Q: The target is a hemerythrin-like domain-containing protein from Sphingomonadaceae.

Target sequence: MMMDLRRDHDGLRRIMHDFALMMHSGQLKDMPDVGRRRIAFSQGFREHMAREDAMVQTLRKRPLLPEASQALREHGRAIVALFLRYSDHIKIWTPAQIEADWAGYRAAVLELQEGLRDRMAWEERHLHPLLMPKDRIAA

Starting nanobody, numbered sequentially: EVQLVESGGGLVQTGDSLRLSCAASGSIRNYYGMAWFRQAPGKQRELVARVDRSDYIDYADFAKVRFTISRDTAKQTVYLQMSSLRPEDTAVYYCAVFEVLPVYWGQGTQVTVSS

A: Every structure and binding effect discussed here is computed, not measured.

Q: Is the predicted effect of glutamine in place of the binder's Tyr56 positive, negative, or null?

A: Strongly negative. Tyr56, in CDR2, lies against the target's Arg60, whereas the glutamine candidate cannot be docked with any confidence. An aromatic ring offers arginine a broad, flat face, which glutamine probably cannot replace. The starting design remains the incumbent.

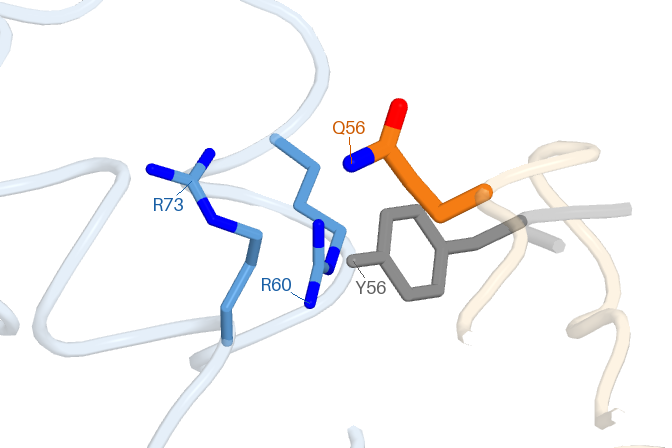
Glutamine in place of Tyr56 near target Arg60 and Arg73, with the old side chain gray, the new one orange and target residues blue. These views use one predicted model apiece and draw its polar contacts as dashes; only those that persist from model to model count as bonds in the text.

Q: Would tyrosine in place of the binder's Arg53 be expected to make binding worse or better?

A: Far worse. This CDR2 arginine forms a salt bridge with the target's Asp53. Tyrosine has no positive charge to offer, which may be why the candidate finds no reliable binding position. Arginine stays.

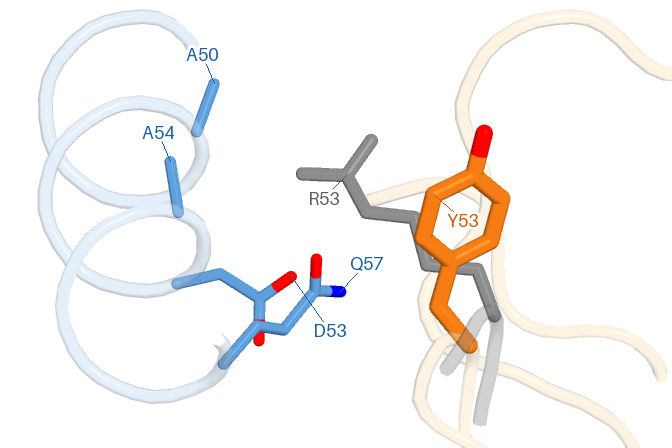
Tyrosine in place of Arg53, with target Asp53 and Gln57.

Q: Imagine the binder with phenylalanine in place of Tyr31 and threonine in place of Ile57. How would its predicted affinity compare?

A: Higher, and this candidate becomes the incumbent. Neither position 31 in CDR1 nor 57 in CDR2 touches the target consistently, before or after. The neighboring binder Asp58 gains contact with target Arg73, so the benefit may be indirect, but neither mutation can be credited alone.

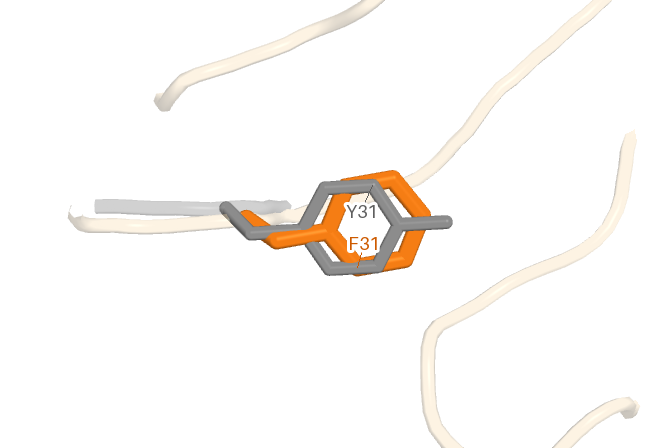
Phenylalanine in place of Tyr31, with no target residue near enough to draw.

Q: Does leucine in place of the binder's Tyr32 improve predicted binding?

A: No, it makes it worse. The CDR1 tyrosine rests against target Asp53, Ile79 and Phe83. Leucine no longer reaches Ile79, and binder Val100 loses touch with Phe83. This largely hydrophobic patch seems to need the reach of a ring, so tyrosine stays.

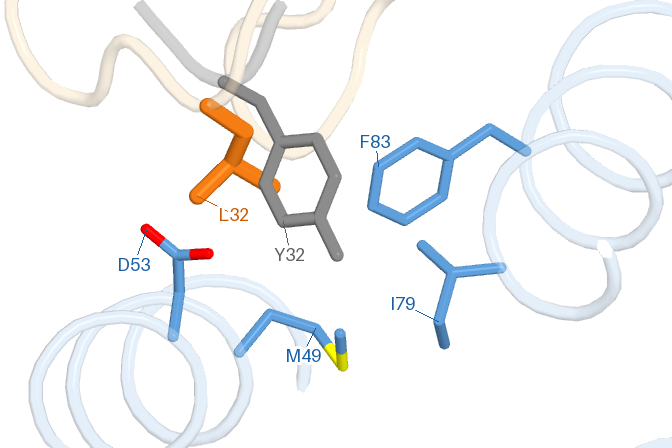
Leucine in place of Tyr32, with target Met49, Asp53, Ile79 and Phe83.

Q: Does histidine in place of the binder's Ser54 give better computed affinity than the incumbent has?

A: Yes, better affinity, and histidine is kept. The CDR2 serine hydrogen-bonds to target Gln57. Histidine leans on Gln57 and hydrogen-bonds to target Asp53, plausibly because its larger, polar ring can do both jobs. Binder Tyr32 shifts from that aspartate to target Met49, and binder Val100 gains target Phe45. These gains apparently outweigh binder Asp52 coming near the similarly charged target Asp53.

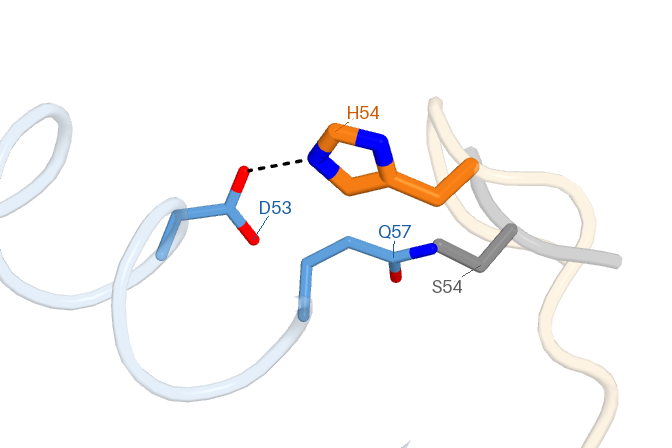
Histidine in place of Ser54, with target Asp53 and Gln57.

Q: Is the modelled effect of aspartate in place of the binder's Pro102 positive, negative, or null?

A: Positive, so aspartate joins the incumbent. The CDR3 proline makes no lasting contact, while aspartate hydrogen-bonds to target Ser87, although binder Val100 loses a backbone hydrogen bond to target Arg46. The gain could come from the new bond or from releasing proline's constraint on the loop.

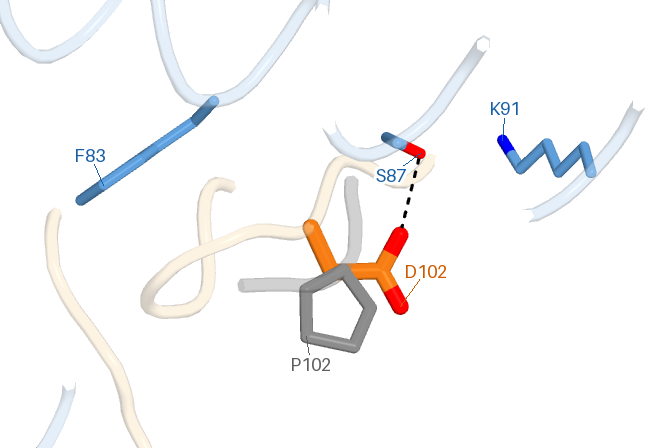
Aspartate in place of Pro102, with target Phe83, Ser87 and Lys91.

Q: Would aspartate in place of the binder's Glu99 make predicted binding worse or better?

A: Neither, and glutamate stays. In CDR3, Glu99 only grazes target Phe83, and aspartate only grazes target Arg46. Binder Asp102 trades its bond to target Ser87 for a salt bridge with Arg46, and binder Asn30 hydrogen-bonds to that arginine too. The exchanges seem to cancel.

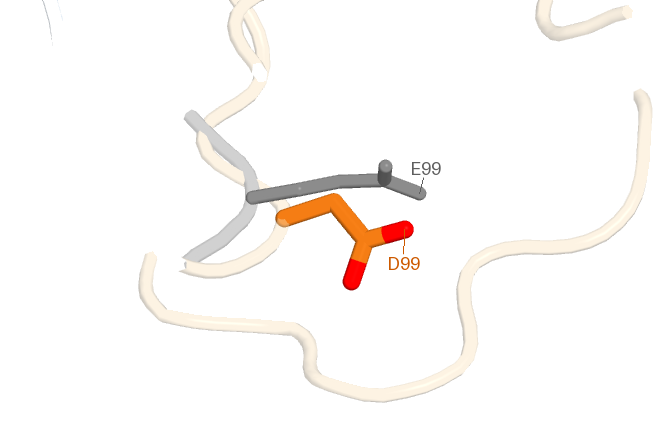
Aspartate in place of Glu99, with no target residue within drawing range.

Q: Imagine a version differing from the incumbent only by glutamate in place of Asp102. How would its expected affinity compare?

A: Roughly unchanged, so aspartate stays. The longer side chain gives up the hydrogen bond to target Ser87, merely brushing it and Phe83. Binder Val103 forms a backbone hydrogen bond to Ser87, which may compensate.

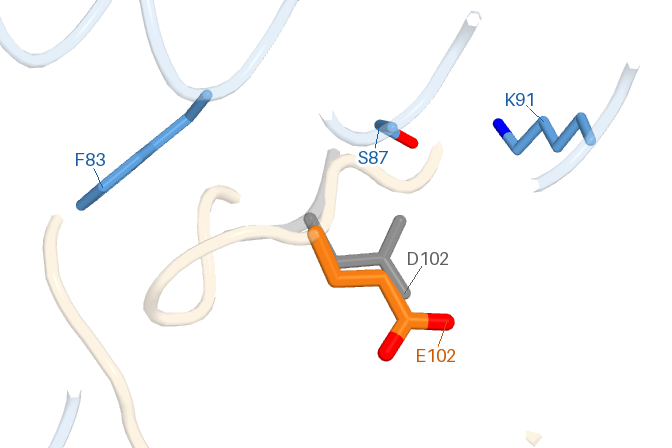
Glutamate in place of Asp102, with target Phe83, Ser87 and Lys91.

Q: Does phenylalanine in place of the binder's Asp52 improve modelled binding?

A: No, it makes it much worse, and is dropped. In the incumbent, this CDR2 aspartate forms a salt bridge with target Arg60. Phenylalanine instead sits against target Gly76 and Val80, while binder Arg50 moves from near Arg60 to Val80 and the positively charged target Arg77. Binder Tyr32 also loses target Met49. The new hydrophobic contact apparently cannot repay the lost charge pair and the rearrangement.

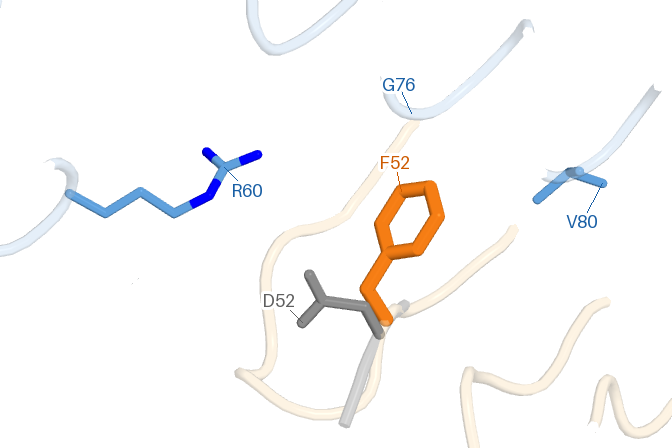
Phenylalanine in place of Asp52, with target Arg60, Gly76 and Val80.

Q: Do tyrosine in place of Arg50 and asparagine in place of Val100 give the binder better predicted affinity?

A: No, poorer affinity, and neither is kept. In CDR2, tyrosine removes a positive charge near target Arg60 and exchanges target Gly76 for Val80. In CDR3, valine nestles among target Phe45, Arg46, Met49 and Phe83, of which asparagine retains only Arg46. Binder Phe98 also loses target Leu84, and binder Asp58 sits less snugly against target Arg77. A polar amide in a greasy site is a plausible cause, but the mutations' effects cannot be separated.

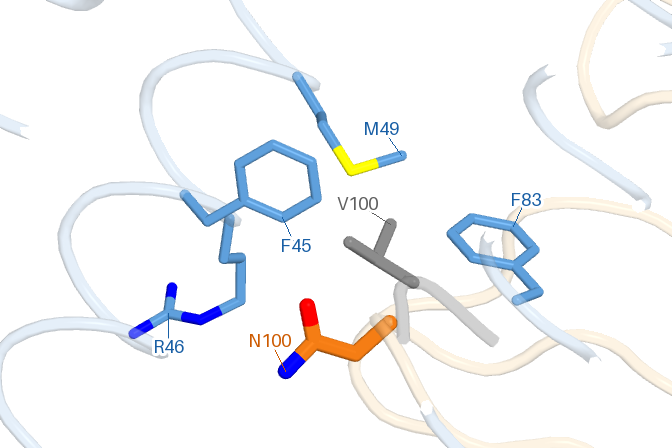
Asparagine in place of Val100, with target Phe45, Arg46, Met49 and Phe83.

Q: Is the computed effect of serine in place of the binder's Asp102 positive, negative, or null?

A: Essentially null, and aspartate stays. Serine only skims target Phe83 and Ser87, without the hydrogen bond. Since both serine and glutamate match aspartate, neither that bond nor the charge looks essential. The earlier gain may owe more to replacing proline with a polar residue.

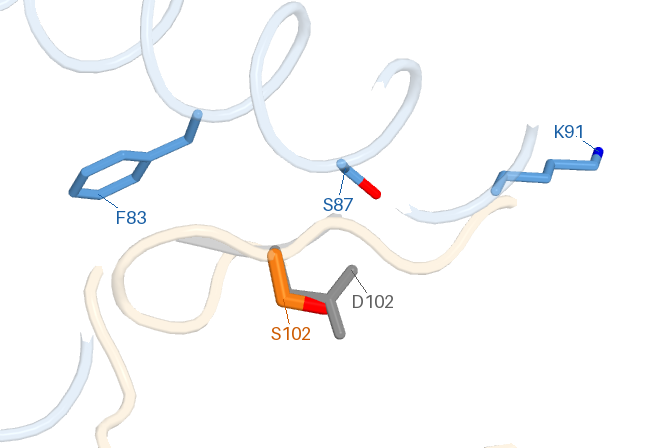
Serine in place of Asp102, with target Phe83, Ser87 and Lys91.

Q: Would phenylalanine in place of Tyr32, with serine in place of Asp58, be expected to make this binder worse or better?

A: Worse, so the incumbent stands. Phenylalanine preserves tyrosine's contacts with target Met49, Ile79 and Phe83. In CDR2, Asp58 lies along target Arg73 and Arg77 and forms a salt bridge with the latter. Serine loses all of this, and binder Tyr59's backbone hydrogen bond to Arg77 goes too. That points toward position 58, though neither mutation is tested alone.

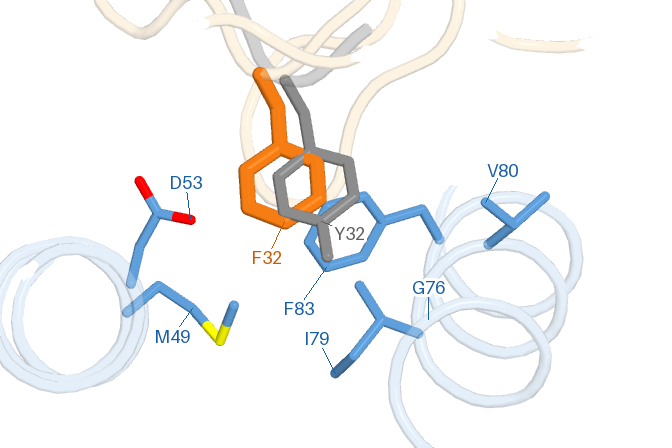
Phenylalanine in place of Tyr32, with target Met49, Ile79 and Phe83.

Q: Imagine the incumbent with tyrosine in place of Glu99. How would its predicted affinity compare?

A: Comparable, and glutamate stays. Either side chain makes only glancing contact with target Phe83, which probably explains the tolerance. Elsewhere, binder Asp52 gains a hydrogen bond to target Gln57, while binder His54 loses its bond to target Asp53.

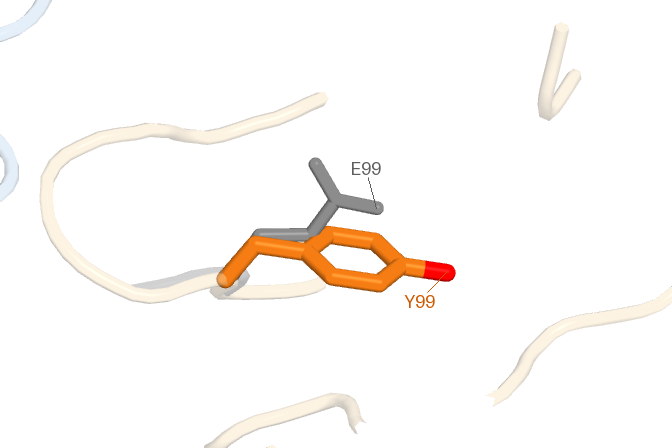
Tyrosine in place of Glu99, with no target residue close enough to show.

Q: Do asparagine in place of the binder's Arg53 and glutamine in place of its Val100 improve predicted binding?

A: No, they make it worse, and both are discarded. Asparagine loses the salt bridge, scarcely reaching target Asp53 and Gln57. Glutamine keeps target Arg46 but leaves Phe45, Met49 and Phe83. Binder His54 and Asp102 also lose their hydrogen bonds. Either mutation could be responsible, since each removes contacts that earlier weaker candidates also disturbed.

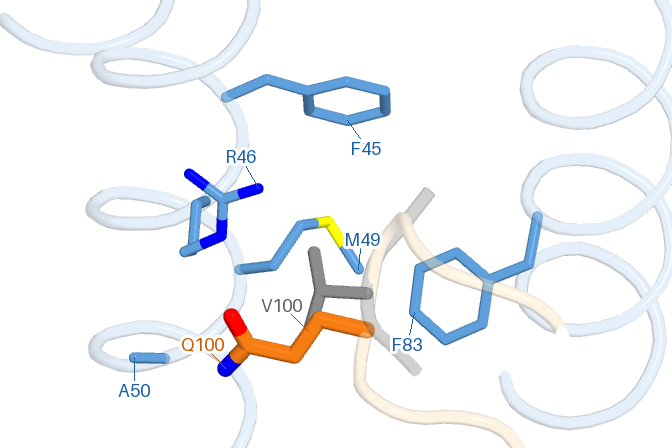
Glutamine in place of Val100, with target Phe45, Arg46, Met49 and Phe83.

Q: Does phenylalanine in place of the binder's Leu101 give better expected affinity than the incumbent has?

A: No, poorer affinity, so leucine stays. This CDR3 leucine fits among target Ser42, Phe45, Phe83 and Tyr86. Phenylalanine keeps these and adds target Phe41 and Leu82, while binder Asp102 loses its bond to target Ser87. The contacts alone don't explain the decline, though the bulkier ring may strain the loop.

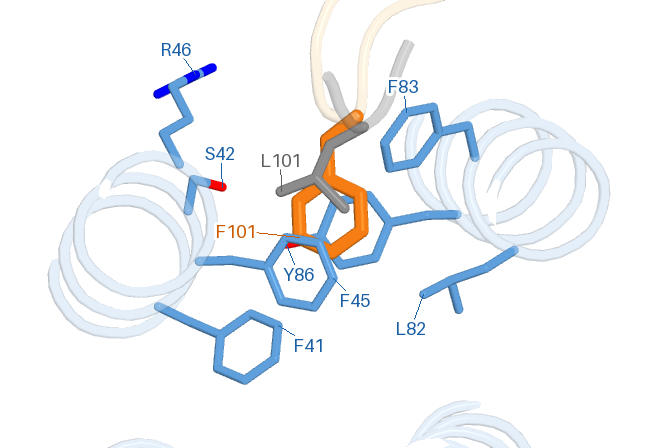
Phenylalanine in place of Leu101, with target Phe41, Ser42, Phe45, Leu82, Phe83 and Tyr86.

Q: Which design is best overall?

A: The one with phenylalanine in place of Tyr31, histidine in place of Ser54, threonine in place of Ile57 and aspartate in place of Pro102. It is predicted to bind far better than the start, with a confidently modelled interface.

Final sequence: EVQLVESGGGLVQTGDSLRLSCAASGSIRNFYGMAWFRQAPGKQRELVARVDRHDYTDYADFAKVRFTISRDTAKQTVYLQMSSLRPEDTAVYYCAVFEVLDVYWGQGTQVTVSS

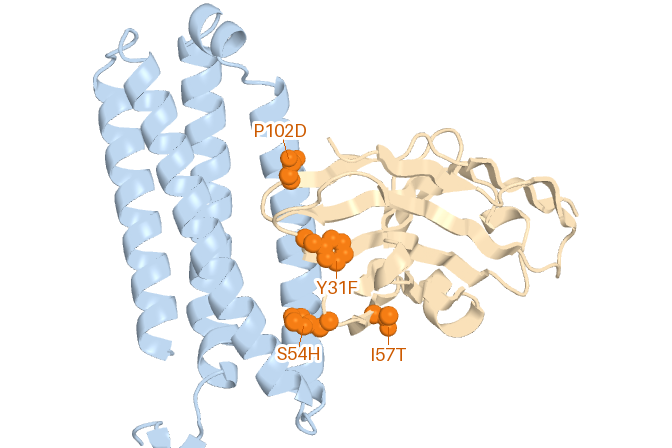
The whole final complex, with the target pale blue, the binder pale orange and side chains that differ from the start as orange spheres.

Q: What does this target want from a binder?

A: The predictions favor hydrophobic cover for the target's helical face around Phe45, Met49, Ile79, Val80, Phe83 and Leu84. The binder supplies it with an aromatic ring at 32, valine at 100 and leucine at 101, alongside the untested Phe37, Phe98, Val103 and Trp105.

Beside that patch, they favor a CDR2 matched to the target's charges: binder Arg53 and His54 for target Asp53, binder Asp52 and Tyr56 for target Arg60, and probably binder Asp58 for target Arg77. Binder position 102 does better with a polar residue than with proline, while 99 tolerates quite different side chains.

They disfavor replacing the binder's charges at 52 or 53 with aromatic rings, removing the ring at 32 or 56, enlarging Leu101 to phenylalanine and, less certainly, putting an amide at 100.